# Design review: a nanobody against ribosomal protein uL29

The target is bacterial uL29, a protein of the large ribosomal subunit. The site is a mostly helical surface that mixes exposed hydrophobic side chains with polar and charged ones.

Target sequence: MKEIKDLNLKELKKLNDLDEKALKAELSTSAKNLYVLSMKKEVGELKQTHLIKALRRYIAQVKTVANSKGLNIG

Starting nanobody (VHH, 119 residues): QVQLQESGGGLVQAGGSLRLSCAASGSLSSDDILGWYRQAPGKLRELVAAIINDDNLLYADSVKGRFTISRDNAKNTVYLQMNSLKAEDTAVYYCNAFRRLRDGYHVYWGQGTQVTVSS

Modelled complex:
């Protein structure tokens, strides 16, 4: 995982089309990726630290979309 | 603050089993990500297993099917069940907690427990 495209982030338009189950899956996948990258940075293996910031922004966006739909996905 | 203490390490024959425990002194949150890492001599510390949440577990490919991570919230403890142990599993095993606070991510490590697998 070396570039932002490797994260498979969805555009806002696509996120707005997702149901609760799909939004939960997106959040779960993104949380896993954030953990993996953050821990690689912790142990000195990560060079592309900007990926962590991109994931944080994306997770916030997923939560915002869920809130706009009245959903509680975590 | 969270303080982590590993136990259960030791010497075991190849093919054997060990169960590692990690007790937390301090409160763990259900949002904390708990994990086990290991470090063999001359190598970087590497992921063994982690609990992202109840439905989302990670395992290193080298331990899939042999190791199981679990947690007991009532005991404030995380476990690593290690079966079918191999010589390459010899390492110091570290417990880890990953916590998001408003000022960023905080990582907490235990002191480590030695696991030695003999032939």
């Amino acid at each position: 995982m070396k570039e932002i495209k490797d994260l498979n982030l969805k555009e806002l338009k696509k996120l707005n089309d997702l149901d609760e189950k799909a939004l939960k899956a997106e959040l779960s996948t993104s949380a896993k990726n954030l953990y993996v990258l953050s821990m690689k940075k912790e142990v000195g293996e990560l060079k592309q630290t900007h990926l962590i910031k991109a994931l944080r922004r994306y997770i916030a966006q997923v939560k915002t979309v869920a809130n706009s739909k009245g959903l509680n996905i975590g | 603050q969270v303080q982590l203490q590993e136990s259960g390490g030791g010497l075991v024959q190849a093919g054997g089993s060990l169960r590692l425990s990690c007790a937390a002194s301090g409160s763990l949150s259900s949002d904390d990500i708990l994990g086990w890492y290991r470090q063999a001599p001359g190598k970087l510390r590497e992921l063994v297993a982690a609990i992202i949440n109840d439905d989302n577990l990670l395992y290193a490919d080298s331990v899939k099917g042999r190791f199981t991570i679990s947690r007991d919230n009532a005991k404030n403890t995380v476990y690593l069940q290690m079966n079918s142990l191999k010589a390459e599993d010899t390492a110091v095993y570290y417990c880890n907690a990953f916590r998001r606070l408003r000022d960023g991510y905080h990582v907490y490590w235990g002191q480590g427990t030695q696991v030695t697998v003999s032939s």

Every structure and binding outcome here is a computed prediction, and none comes from an experiment. Numbering runs sequentially along each chain and follows no antibody scheme.

In the starting model, binder Ile33, Tyr37, Ala50, Ile52, Asn96 and Phe98 surround target Tyr35. CDR2 reaches target Ser28 and Lys32, while CDR3 extends to target Leu34, Met39, Glu42 and Arg56. Each step makes substitutions in the parent, meaning the best binder so far, and is judged against it.

## The CDR2 and CDR3 flanks

Step 1 is Leu58Gly/Tyr105Phe. Leu58 in CDR2 rests against target Lys32, and Tyr105 in CDR3 against target Leu34 and Arg56. The variant is predicted to bind far worse and has no reliable pose. Losing the leucine side chain or the tyrosine hydroxyl could be responsible.

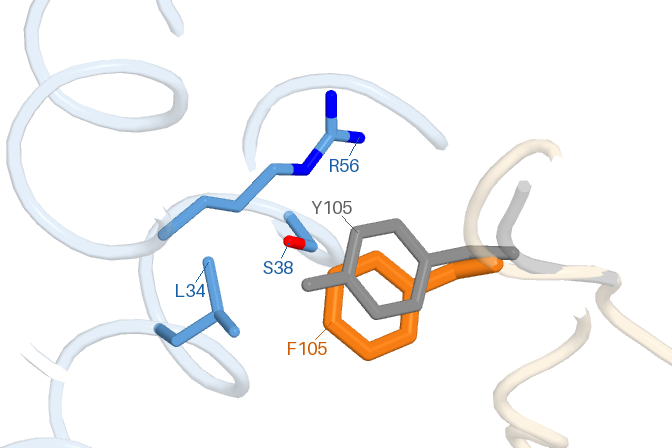
Tyr105Phe overlaid on the parent's pose, with the old side chain gray, the new one orange, and target Leu34, Ser38 and Arg56 blue. In every panel, a dashed line is a polar contact in that particular model; the description keeps to bonds found in a majority of the models.

Step 2, Ser29Leu/Asn56Lys, changes a CDR1 serine with no stable contact and a CDR2 asparagine that hydrogen-bonds to target Ser28. Predicted binding is worse, and the placement is uncertain. Lysine may be unwelcome near the positive charge of target Lys32.

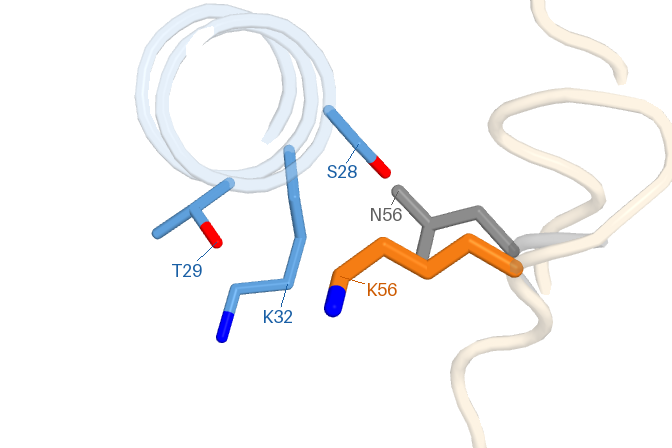
Asn56Lys beside target Ser28, Thr29 and Lys32.

Step 3 combines Asn53Gly/Gly104Val/Val107Leu. Asn53 grazes target Ser28, Gly104 has no lasting contact, and Val107 lies against target Met39 and Glu42. This design is predicted to bind worse. Without a dependable pose, the loss cannot be traced to any one change.

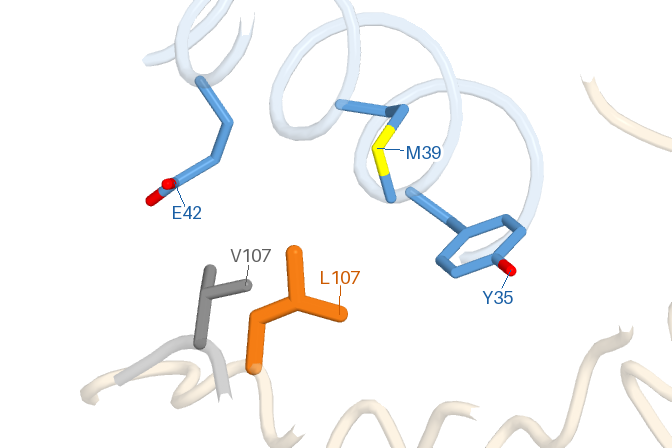
Val107Leu with target Tyr35, Met39 and Glu42.

## The pocket around target Tyr35

Step 4, Ile33Leu/Phe98Leu, alters CDR1 and CDR3 residues that both touch target Tyr35, with Phe98 also meeting target Ser38. The pair is predicted to bind worse and yields no trustworthy pose. Both positions stay hydrophobic, which suggests that shape matters here.

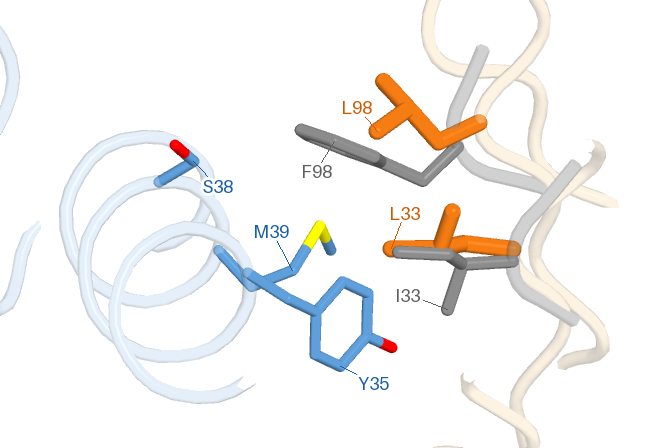
Ile33Leu/Phe98Leu overlaid on the parent's pose, with target Tyr35, Ser38 and Met39.

In step 5, Ala50Met/Phe98Ile replaces the same phenylalanine along with a CDR2 alanine that sits against target Tyr35. The prediction is for worse binding, with no settled placement. Methionine may crowd the tyrosine, though the branched isoleucine could also fit poorly.

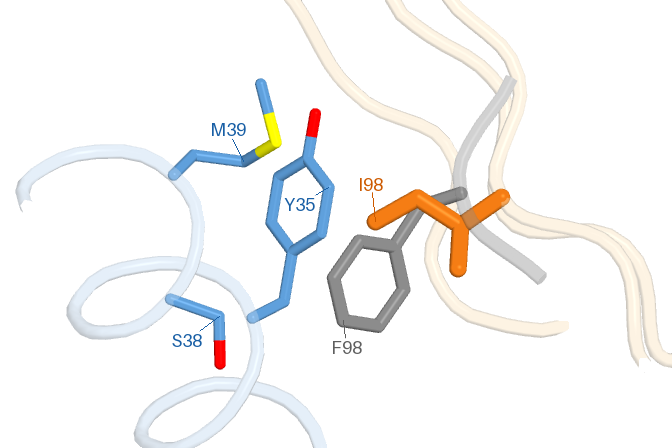
Phe98Ile overlaid on the parent's pose, with target Tyr35, Ser38 and Met39.

Step 6 changes only that alanine beside target Tyr35, as Ala50Glu. It is predicted to bind far worse, and no clear pose emerges. Glutamate probably brings too much bulk, and a charge that is costly to bury, to a space suited to a methyl group.

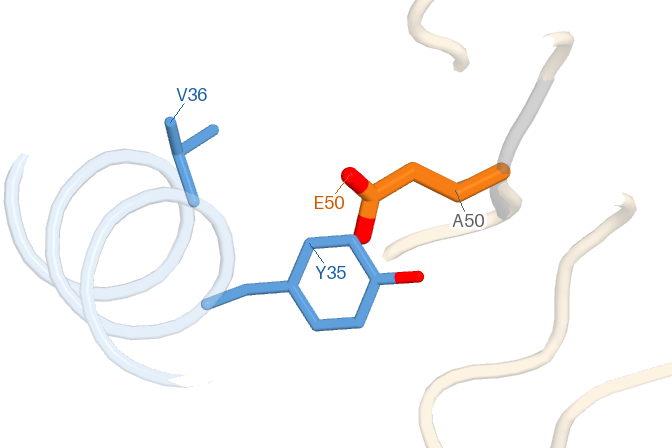
Ala50Glu overlaid on the parent's pose, with target Tyr35 and Val36.

## The rim, from target Lys32 to Glu42

Step 7, Leu58Met, replaces the leucine lying against target Lys32. Predicted binding is essentially unchanged, so the parent stays. Methionine keeps that contact and also reaches target Val36, with no evident benefit.

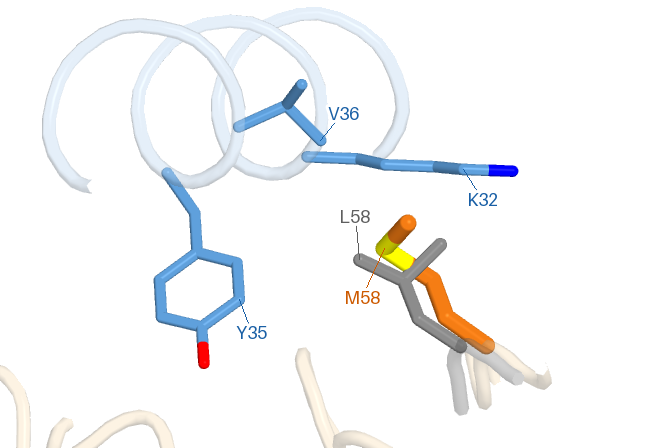
Leu58Met with target Lys32, Tyr35 and Val36.

Step 8 is Arg100Leu, at a CDR3 position that only brushes target Arg56. The variant is predicted to bind better and becomes the parent. Leu100 settles against target Leu34, while target Glu42 trades its contacts with binder Trp109 for ones with Tyr105. The gain plausibly comes from added hydrophobic contact and the removal of a positive charge near another.

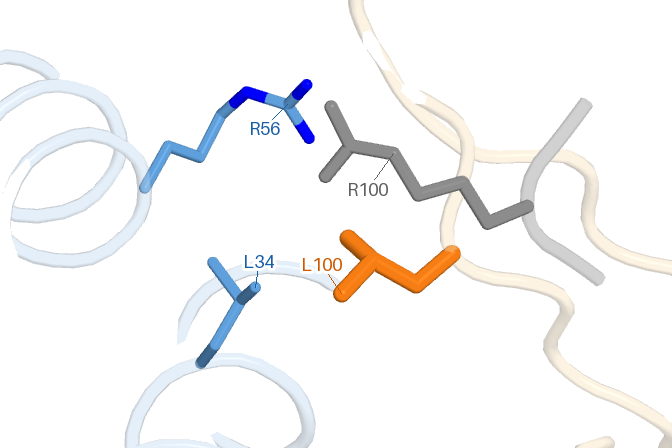
Arg100Leu with target Leu34 and Arg56.

Step 9 makes Asn56Tyr/Phe98Leu/Asp103Gly. In the parent, Asn56 hydrogen-bonds to target Ser28, Phe98 covers target Tyr35, Ser38 and Met39, and Asp103 skims target Arg56. The combination is predicted to bind far worse. Its pose is too uncertain for contacts to explain why.

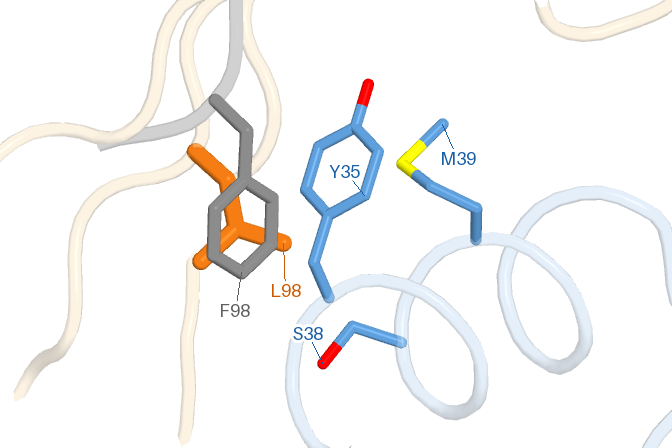
Phe98Leu with target Tyr35, Ser38 and Met39.

Step 10, Asn56Tyr/Val107Ile, changes the same asparagine and the valine on target Met39 and Glu42. It is predicted to bind about as well as the parent and is not kept. Tyr56 has no stable contact, Ile107 retains the valine's partners, and target Glu42 returns to binder Trp109. The hydrogen bond from Asn56 may be dispensable, or isoleucine may offset its loss.

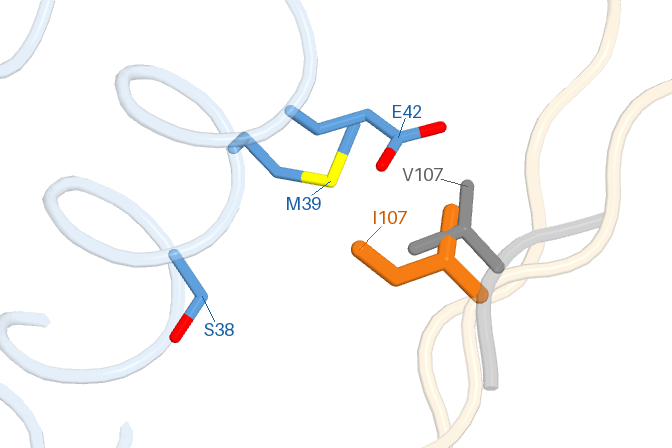
Val107Ile with target Ser38, Met39 and Glu42.

Step 11 is Phe98Leu/Val107Ile, at CDR3 positions that together span target Tyr35, Ser38, Met39 and Glu42. Predicted binding is better, and both substitutions carry forward. Leu98 concentrates on target Tyr35, while Ile107 adds target Ser38. Binder Ile33 gains target Ala31, although Tyr37 and Tyr105 lose their hydrogen bonds to the target. A smaller residue at 98 may complement a larger one at 107, which would fit the poorer showing of Leu98 alongside valine in steps 4 and 9.

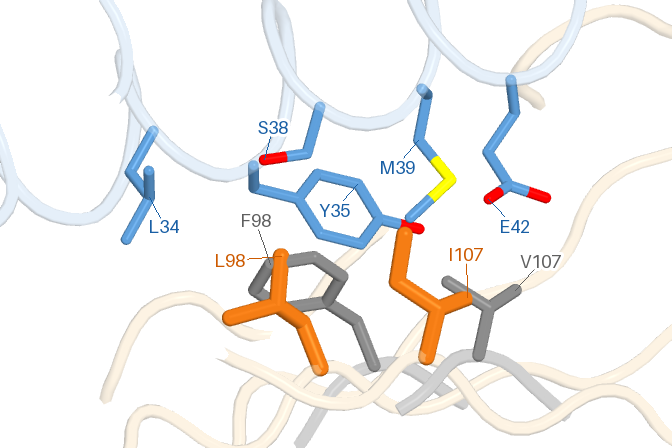
Phe98Leu/Val107Ile with target Leu34, Tyr35, Ser38, Met39 and Glu42.

## The CDR3 tip near target Arg56

Step 12 introduces Ser29Leu/Arg102Thr/Asp103Gly. Ser29 has no regular partner, and the other two make only glancing contact with target Arg56. The trio is predicted to bind better and becomes the parent. None of the new residues gains a contact, though Leu98 picks up target Leu34 and Leu100 leaves target Arg56. The contacts offer little explanation, and a change in loop shape is one possibility. Ser29Leu and Asp103Gly both appeared in rejected variants, so a group's result need not apply to each member.

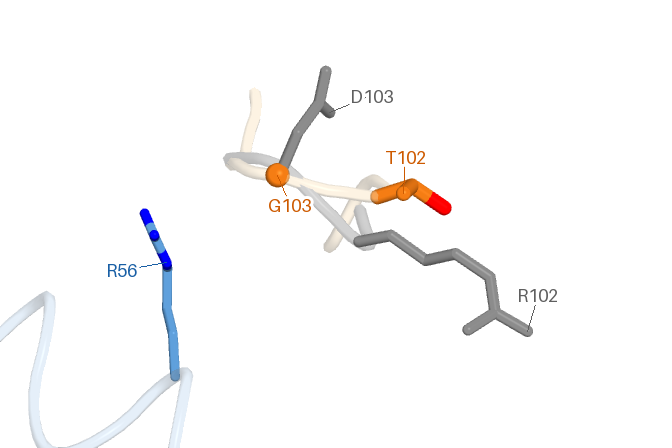
Arg102Thr/Asp103Gly near target Arg56.

In step 13, Gly104Lys/His106Lys replaces a glycine that grazes target Arg56 and a histidine with no persistent contact. The result is better predicted binding, and both lysines are kept. Neither forms a firm contact. Binder Tyr105 takes over target Leu34 from Leu100, and a salt bridge between binder Asp31 and target Lys63 disappears. These shifts do not clearly account for the gain, which may be indirect.

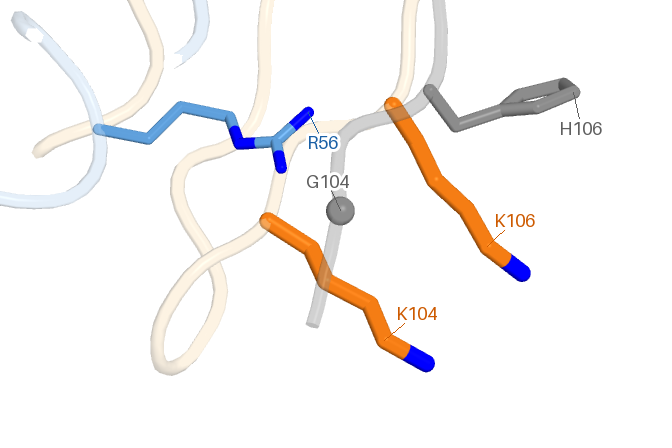
Gly104Lys/His106Lys near target Arg56.

## The central helix and the edge at target Ser28

Step 14 is Ile33Asn/Asn56Asp. Ile33 touches target Ala31 and Tyr35, and Asn56 hydrogen-bonds to target Ser28. The variant is predicted to bind far worse. Asp56 keeps that bond and meets target Lys32, but Asn33 retains only target Tyr35, and binder Asn53 loses its bond to target Ser28. Framework Leu44 and Arg45 also lose their contacts. A polar amide in the hydrophobic pocket is a likely cause, though it is not tested alone.

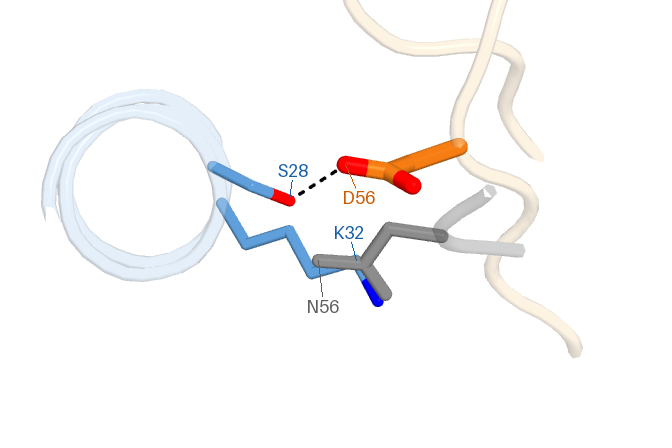
Asn56Asp with target Ser28 and Lys32.

Step 15, Leu98Phe/Gly103Pro, changes the leucine on target Leu34 and Tyr35 and the glycine whose backbone now hydrogen-bonds to target Arg56. Binding is predicted to be worse. Pro103 preserves the bond and Phe98 adds target Ser38, but binder Ile33 and Ile52 leave target Ala31, and Asn56 releases target Ser28. The larger ring or the stiffer loop may shift CDR1 and CDR2 away from that edge.

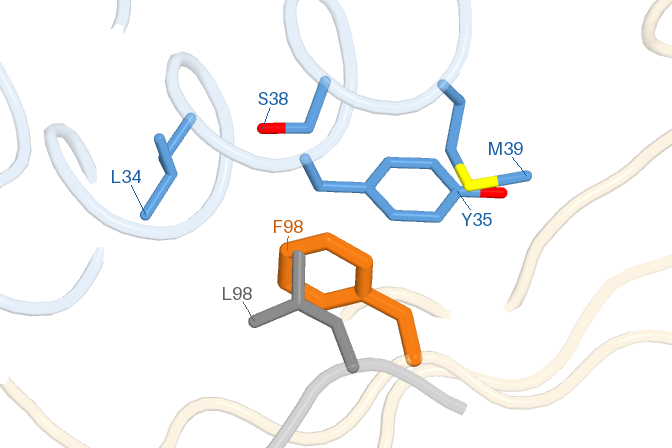
Leu98Phe with target Leu34, Tyr35, Ser38 and Met39.

Step 16, Asn53Leu, replaces a CDR2 residue that hydrogen-bonds to target Ser28. This single substitution is predicted to bind worse. Leucine touches target Leu27, Ser28 and Ala31, but the hydrogen bond is gone, and neighboring binder Ile52 loses target Ala31 and Tyr35. New packing at the edge apparently does not repay those losses.

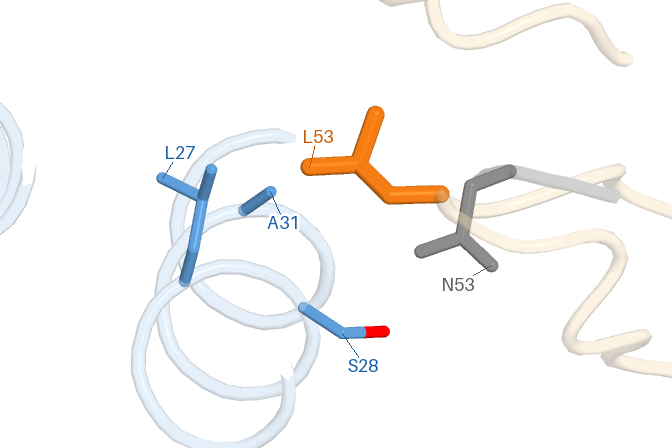
Asn53Leu with target Leu27, Ser28 and Ala31.

Step 17 makes Asn96Arg/Leu98Ala/Tyr105Ile. Asn96 hydrogen-bonds to target Tyr35 and touches target Met39, Leu98 meets target Leu34 and Tyr35, and Tyr105 spans target Leu34, Ser38, Ile52 and Arg56. Far worse binding is predicted, in a different pose. Arg96 still bonds to target Tyr35 and Ala98 still touches it, but Ile105 now lies on target Lys32 and Tyr35. Shrinking two packing residues while adding a long, charged one probably spoils the fit of CDR3.

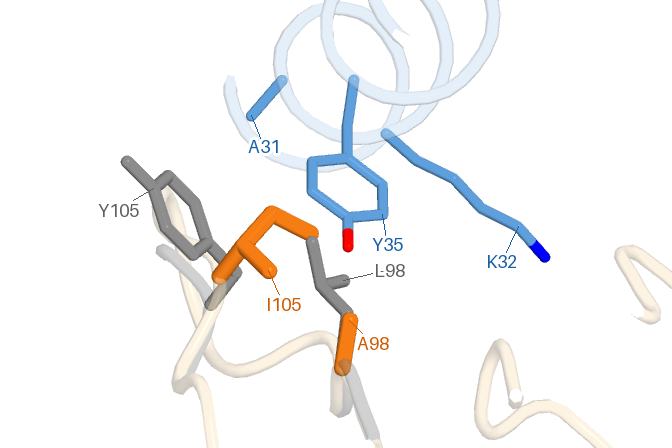
Leu98Ala/Tyr105Ile with the parent overlaid on the variant's pose, showing target Ala31, Lys32 and Tyr35.

## The interface as a whole

The best design comes from step 13 and is predicted to bind far better than the start, with a confidently modelled interface. It carries Ser29Leu/Phe98Leu/Arg100Leu/Arg102Thr/Asp103Gly/Gly104Lys/His106Lys/Val107Ile.

Final sequence: QVQLQESGGGLVQAGGSLRLSCAASGSLLSDDILGWYRQAPGKLRELVAAIINDDNLLYADSVKGRFTISRDNAKNTVYLQMNSLKAEDTAVYYCNALRLLTGKYKIYWGQGTQVTVSS

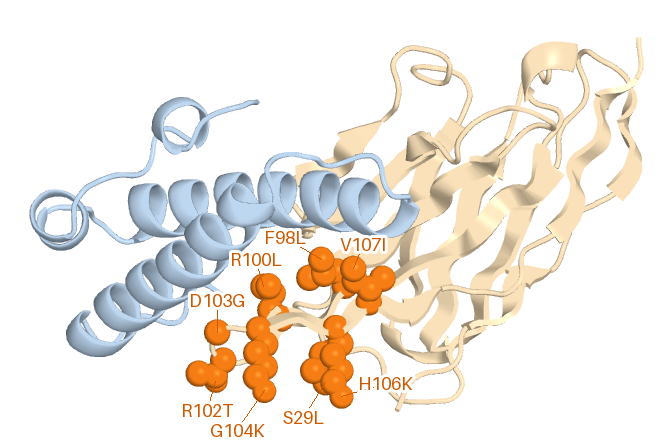
The final complex, with the target pale blue, the binder pale orange, and side chains that differ from the start as orange spheres.

The predictions favor a close, largely hydrophobic pocket around target Tyr35: binder isoleucines at 33 and 52, aromatic Tyr37, small Ala50, and Asn96 to supply a hydrogen bond. Beside it, they favor aliphatic Leu98 and Ile107 as a pair, with the large ring of Tyr105 reaching from target Leu34 to Arg56. Framework Trp109 covers target Met39 and bonds to target Glu42, while polar Asn53 and Asn56 engage target Ser28, with clearer evidence for Asn53.

On the binder's rim, leucine and methionine serve about equally at 58, and leucine is preferred to arginine at 100. The CDR3 tip of Thr102, Gly103, Lys104 and Lys106 is supported only in combinations. The predictions argue against bulk or charge at 50 and against trading the hydrogen bond at 53 for hydrophobic contact. Less directly, they also discourage a polar residue at 33, glycine at 58, and trimming 98 and 105 while enlarging 96.